Client: My target is a cyclic nucleotide-binding domain-containing protein from Eubacteriales, possibly just one domain of it.

Its sequence: MVKDLRTFPMLAELKDGELEKLSVLMREEIFPAGSRIIEEGDVGDTMYFLLEGTVEILKTTLYGEEYVCATLIDEYSCVFGEIALIDHDRRSATVRAKTDCRTFSISAEDFREYCMENPSAGCRLLMFIAGNLCRNLRQENENLMKVYQALIDEIENMD

My starting minibinder, 90 residues long: SMIRRIRRLLELLAELVERLIAQIGNPPIRDRARSILSEVRAVRRSVTDVDDGKAELKRLAIQVGDVMVEYLKGGQPEPAEHVRRPAARL

Backbone model:
Amino acid sequence: MVKDLRTFPMLAELKDGELEKLSVLMREEIFPAGSRIIEEGDVGDTMYFLLEGTVEILKTTLYGEEYVCATLIDEYSCVFGEIALIDHDRRSATVRAKTDCRTFSISAEDFREYCMENPSAGCRLLMFIAGNLCRNLRQENENLMKVYQALIDEIENMD
Amino acid sequence: SMIRRIRRLLELLAELVERLIAQIGNPPIRDRARSILSEVRAVRRSVTDVDDGKAELKRLAIQVGDVMVEYLKGGQPEPAEHVRRPAARL
Repeated sequence: MVKDLRTFPMLAELKDGELEKLSVLMREEIFPAGSRIIEEGDVGDTMYFLLEGTVEILKTTLYGEEYVCATLIDEYSCVFGEIALIDHDRRSATVRAKTDCRTFSISAEDFREYCMENPSAGCRLLMFIAGNLCRNLRQENENLMKVYQALIDEIENMD
Repeated sequence: SMIRRIRRLLELLAELVERLIAQIGNPPIRDRARSILSEVRAVRRSVTDVDDGKAELKRLAIQVGDVMVEYLKGGQPEPAEHVRRPAARL
């Protein structure tokens, strides 16, 4: 477990003792292809580290249609579900296993206790999560601008 | 039909505004976006005339653009050129 965890950029700079303490709070979970690991709208309390496989991030339109908005692959040592650890809000997207997946997971409660008991490691982990959230925010802003421009172009073409 | 196309564009505009509202942290700007969303939905429900529908769609699209520019000024020093100008040319 610890050797596999160190491949994740989020965890790479933790001291051996810090990573060992974190690892004892984690569970290995296996998800067959097609299963839904996280459901949009659910109250969730778990963050996942993708060790093997591919997952798809799905969102739902106002009219109930699902679309794939991102794909995460194991080669990039991806983490998902991390937002629930911070704001305790409902899941913002569905995560579906595209292939059979191996994951390590940790609960929000255990993660918060770990950060309190290991504040140097906790600060680094929270800064990493915050950085990911900032990148996601900037990406959504860019996507909104593109959608708005496409809509304006359609409106102008009515004439 | 053109009415159906206008209603579809109003639906897409509403979806865009909902996504925008989710990003806005500033309460006055977010409240303005919510007011626009309510109006987009009301116009979609009531539109029956093509000329009126086109005019309302263009007006609401301009208002959405104005909110987007105001929101992006808070997050970026210099918004993208097309964000500042497209709504004004409708």

How does it sit?

Consultant: The structures and all verdicts on binding here are computed, not measured. Binder helices 1, 3 and 4 lie against the target's C-terminal helix. Binder L9, L13, L16, L57, V64 and M68 cover its hydrophobic stretch from L144 to M158, while binder R5, R19 and K54 form salt bridges with target E154, E140 and D159, respectively. Helix 1 also reaches the target loop carrying L62 and Y63.

Client: Is the R89Q variant predicted to bind more tightly or more loosely than the start?

Consultant: Neither; predicted affinity is about the same. R89, in binder helix 4, only grazes target E156, so it has little to lose. The pose shifts, Q89 brushes target K59, and binder K54 loses its salt bridge. The replacement is not kept.

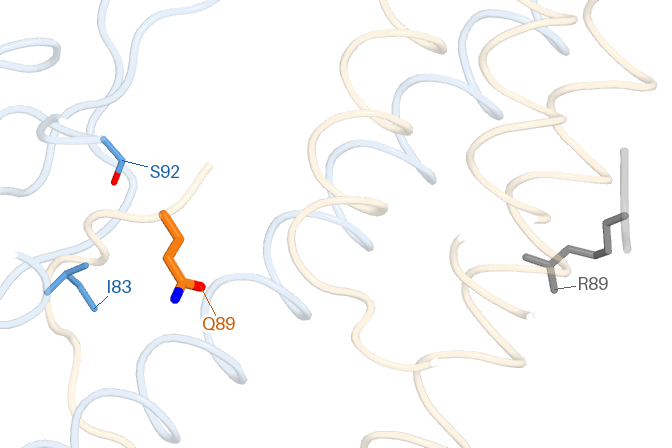
R89Q, with the old binder laid onto the new pose, the old side chain in gray, the new in orange, and target I83 and S92 in blue. Here and below, any dashes link polar atoms that lie close in one sampled model; the description keeps to bonds found in a majority of the models.

Client: Say whether E15Q with R19E raises predicted binding.

Consultant: It doesn't; binding is flat in the prediction. In helix 1, Q15 loosens the contact with target L62. E19 gives up the salt bridge to target E140 and most of the packing on L144. The contacts don't explain why these losses cost so little. Neither replacement is kept.

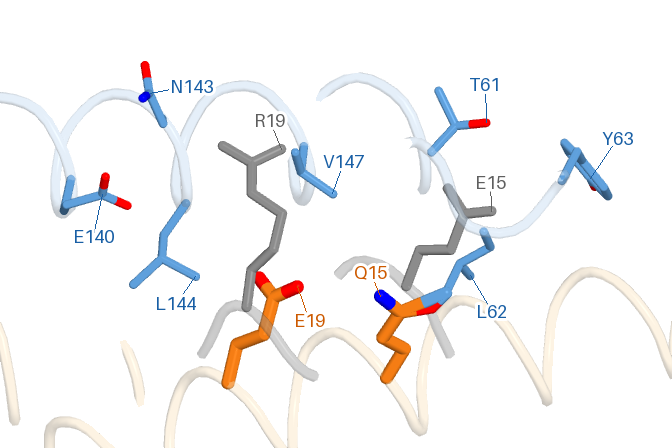
R19E and E15Q, with target L62, E140 and L144 among the residues drawn.

Client: What is the expected effect of E15Q with P86M?

Consultant: They are expected to enhance binding, and both go into the best design so far. In helix 4, P86 touches only target Q149, whereas M86 also packs on Y148 and I152. Methionine offers a longer hydrophobic side chain and suits a helix better than proline. Q15 has no steady target contact, so M86 is the likelier cause, though no variant isolates it.

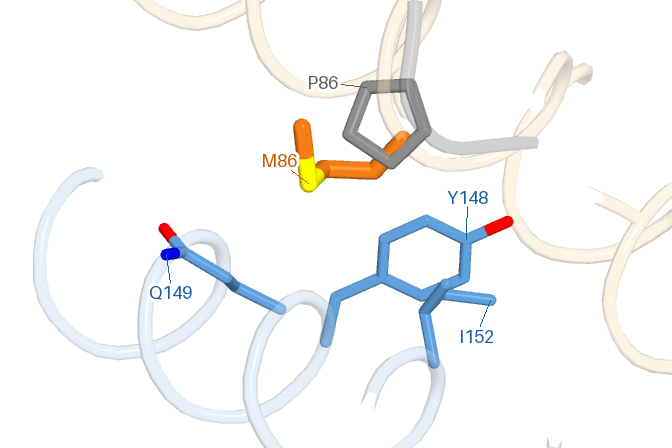
P86M beside target Y148, Q149 and I152.

Client: Classify the E11R variant as affinity-enhancing, affinity-reducing or neutral.

Consultant: Neutral, as modelled against the best design so far. E11, in helix 1, only skims target Y63, and R11 finds no lasting partner. Binder R8 gains a salt bridge to target E154 without evident benefit. E11 stays.

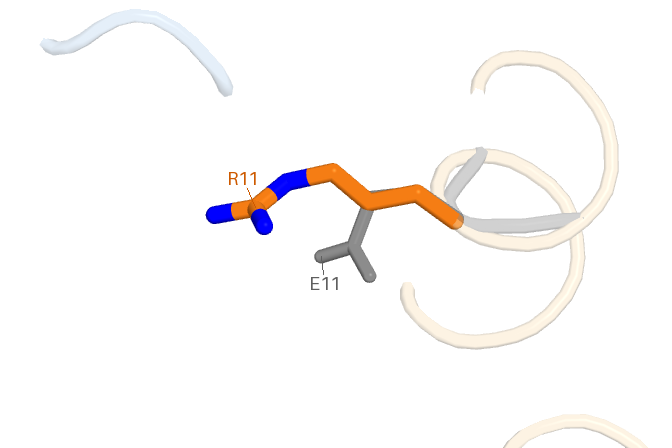
E11R, with the old binder laid onto the new pose and no target residue close enough to draw.

Client: What's the predicted outcome of I6Y with K54H?

Consultant: No meaningful shift. Y6 in helix 1 and H54 in helix 3 pack on target M158 as their predecessors do, and H54 adds a hydrogen bond to D159. Binder M2 and L57 lose contact with M158, so gains and losses may cancel. The pair is dropped.

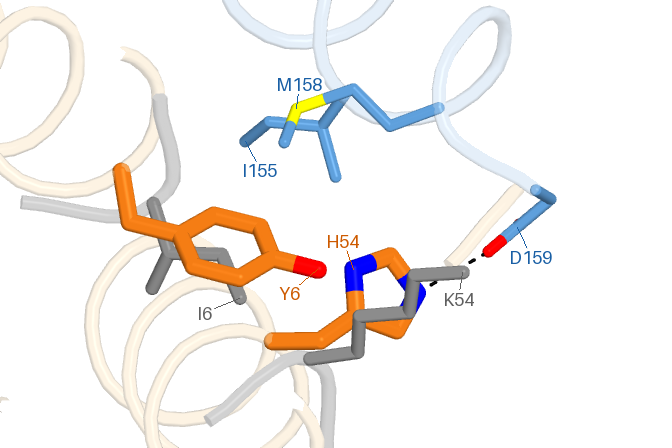
K54H and I6Y near target I155, M158 and D159.

Client: Against the best design so far, does L12R give a tighter or looser binder?

Consultant: Neither; computed affinity is similar. In helix 1, R12 preserves leucine's packing on target L151 and adds a salt bridge to E154. Binder R5 loses its own bridge to E154, however, so one arginine seems merely to displace another. L12 stays.

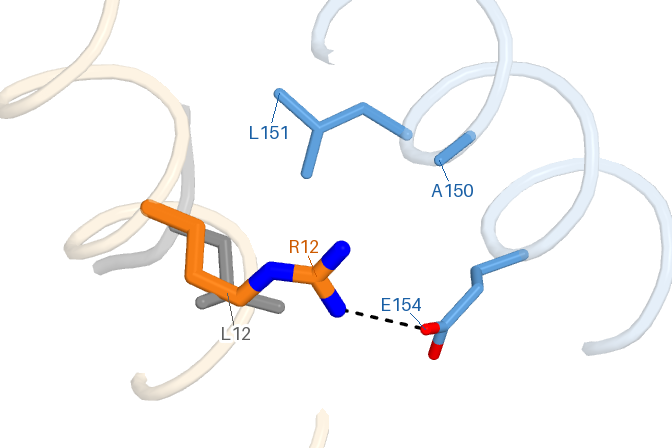
L12R beside target A150, L151 and E154.

Client: Does E18Y raise predicted binding?

Consultant: It does, and it joins the best design so far. E18, in helix 1, packs on target L62, while Y18 covers T61 as well. A broad aromatic ring plausibly suits this partly hydrophobic patch better than a carboxylate. Binder E11 and R41 also settle against target Y63 and L62, respectively, although binder A87 loses contact with target Y148.

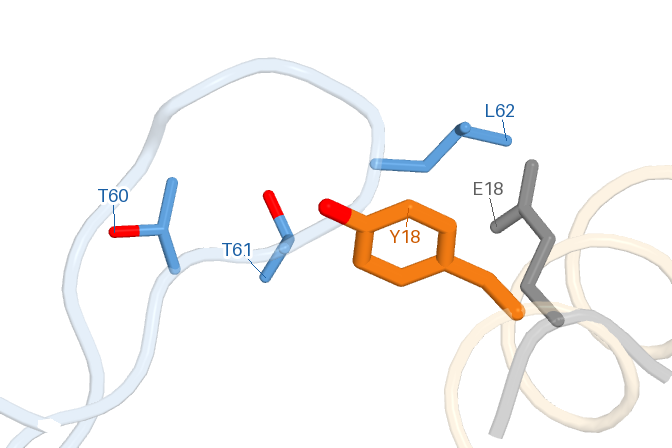
E18Y beside target T60, T61 and L62.

Client: What effect should I expect from L9I?

Consultant: It is expected to have essentially none. Both side chains pack from helix 1 onto target E154, I155 and M158. They match in size and hydrophobicity, and the different branching appears tolerated. L9 stays.

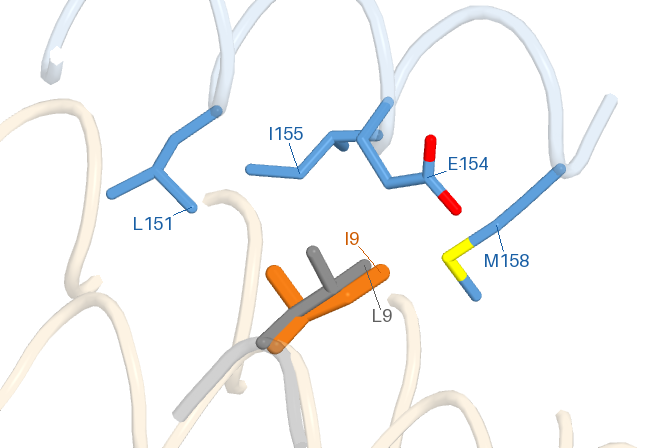
L9I among target L151, E154, I155 and M158.

Client: How would you classify M2F with L12I?

Consultant: Predicted neutral. Both sit in helix 1. F2 lacks methionine's contact with target M158, while I12 still packs on L151. Binder L9 gains contact with L151 and binder L57 loses it with M158, which looks like an even exchange. Neither replacement is kept.

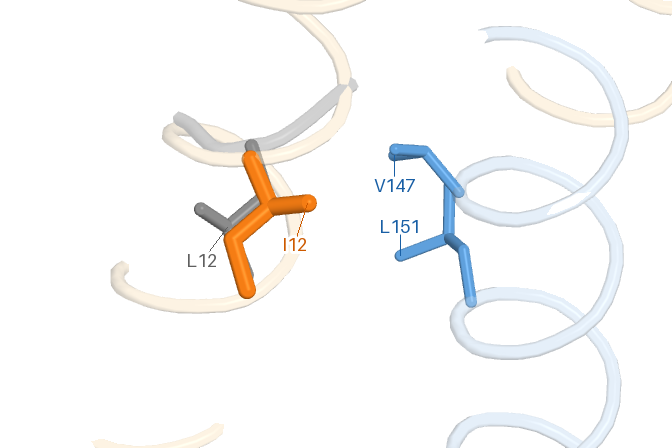
L12I beside target V147 and L151.

Client: What's the binding outcome of L90V?

Consultant: No meaningful shift is predicted. At the binder's C-terminus, valine reaches target I152 and I155 just as leucine does, so a smaller hydrophobic group apparently suffices. L90 stays.

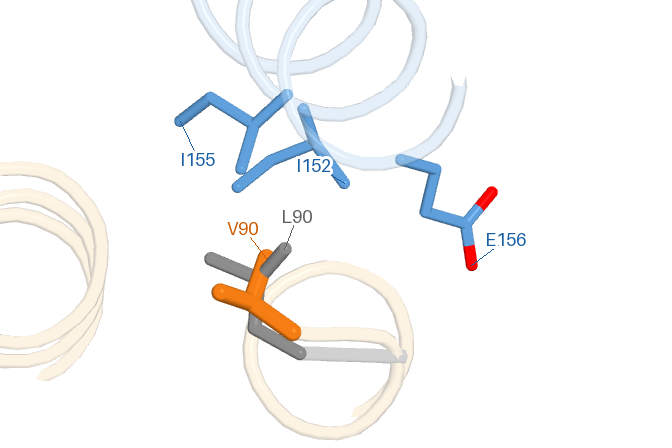
L90V near target I152, I155 and E156.

Client: Is the variant with Q15W and L57I tighter or looser than the best design so far?

Consultant: Looser, in the prediction. In helix 1, Q15 now rests on target Y63, whereas W15 packs on T61, Y67 and V147. Binder Y18 loses target T61 and binder R41 loses L62, so the bulky ring may disrupt their fit. In helix 3, I57 keeps target I155 but loses M158. Either replacement could be responsible, and both are dropped.

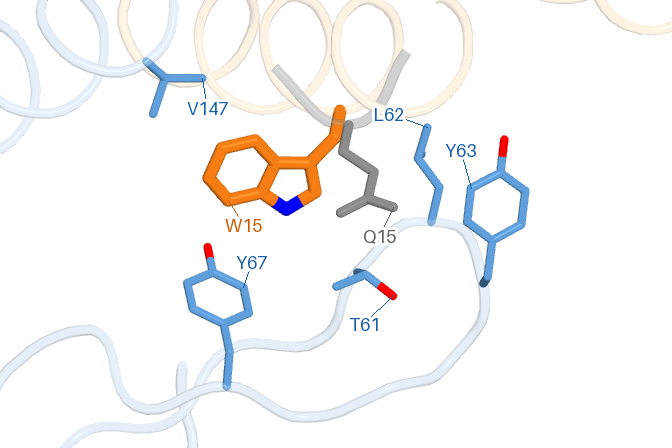
Q15W among target T61, L62, Y63, Y67 and V147.

Client: Say whether L12D with R89Q raises binding.

Consultant: It doesn't; predicted binding is flat. Even D12 stays against target L151, suggesting a permissive position. R89 by now forms salt bridges with target D153 and E156. Q89 trades them for hydrogen bonds to Q149 and E156, which may compensate, and keeps the packing on I152. The pair is not kept.

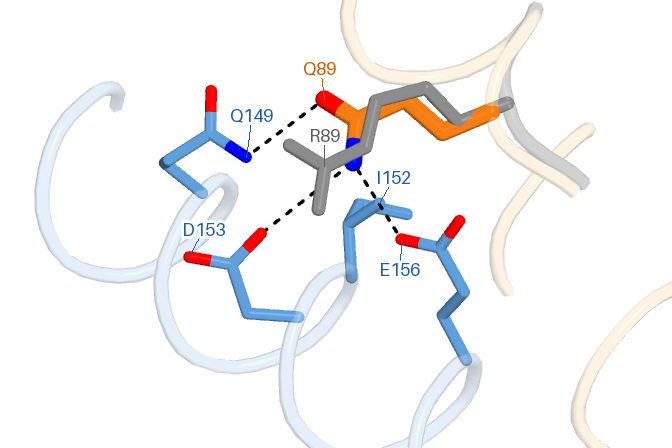
R89Q beside target Q149, I152, D153 and E156.

Client: What is the expected effect of E11R now that Y18 is present?

Consultant: It is expected to enhance binding, and it joins the best design so far. E11 packs on target Y63. R11 keeps that contact, adds a backbone hydrogen bond to Y63, and forms a salt bridge with target E65, which glutamate would repel. Binder Q15 gains packing on target T61 and a hydrogen bond to the L62 backbone. Binder R8 again pairs with target E154, but that also accompanies the earlier neutral result. Y18 is the only sequence difference between the two attempts, so it may position the target loop within the arginine's reach.

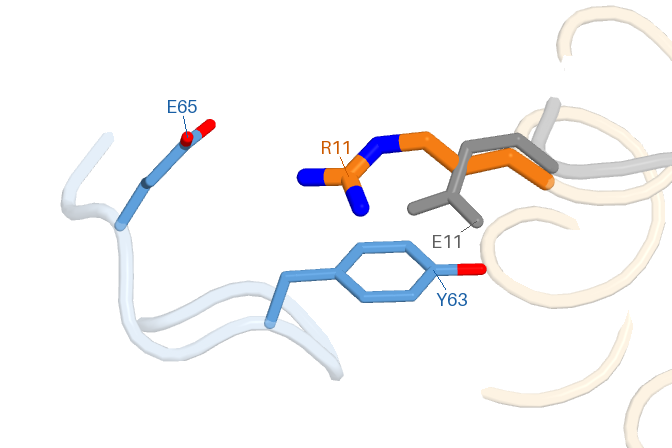
E11R beside target Y63 and E65.

Client: Classify the variant carrying L16I and R30M.

Consultant: Affinity-reducing, as computed. L16, in helix 1, packs on target L144, V147, Y148 and L151, but I16 loses L144 and Y148. Binder R11 and Q15 also lose their hydrogen bonds to the target loop. Position 30, in helix 2, has no steady target contact either way, so isoleucine's shape is the likelier cause, though it isn't tested alone. Both are dropped.

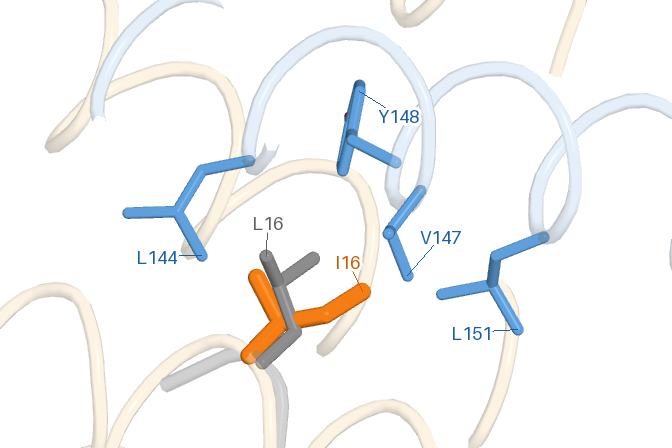
L16I among target L144, V147, Y148 and L151.

Client: What's the outcome of I6V with L37F?

Consultant: A predicted reduction. Position 6 only grazes target M158 before and after. In helix 2, F37 packs on target L62, which L37 scarcely reaches, but binder R11 and Q15 lose their hydrogen bonds to that loop. Crowding by the ring is plausible, although I6V could contribute. Neither is kept.

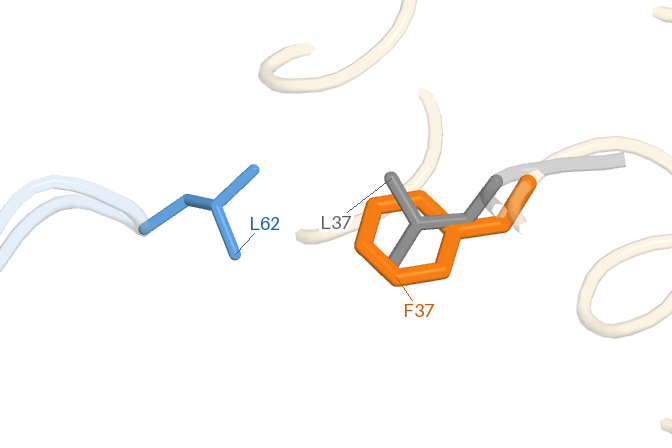
L37F beside target L62.

Client: Which design is best overall?

Consultant: The one carrying E11R, E15Q, E18Y and P86M. Its predicted binding is far better than the start's, and its interface is modelled with confidence.

Its sequence: SMIRRIRRLLRLLAQLVYRLIAQIGNPPIRDRARSILSEVRAVRRSVTDVDDGKAELKRLAIQVGDVMVEYLKGGQPEPAEHVRRMAARL

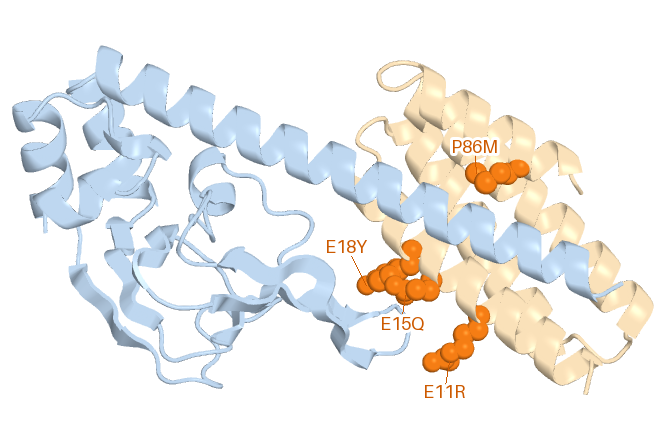
The whole final complex, with the target in pale blue, the binder in pale orange, and side chains that differ from the start as orange spheres.

Client: What does this target want from a binder?

Consultant: The predictions favor hydrophobic cover along the target's C-terminal helix, with leucine at binder position 16 and methionine at 86, supported by L9, L57, V64 and M68. At the target patch from T61 to E65, they favor tyrosine at binder position 18 together with arginine at 11, while Q15 bonds to the backbone.

Basic binder residues complement the target's acidic ones, but adding a salt bridge does not guarantee a predicted gain. Binder positions 12 and 89 tolerate changes of charge, and 9 and 90 accept similar hydrophobic residues.

The predictions argue against bulky rings at binder positions 15 and 37 and isoleucine at 16, though each is tested only alongside another replacement. All those variants disturb existing contacts around target T61 and L62, so preserving that fit appears more valuable than adding another contact.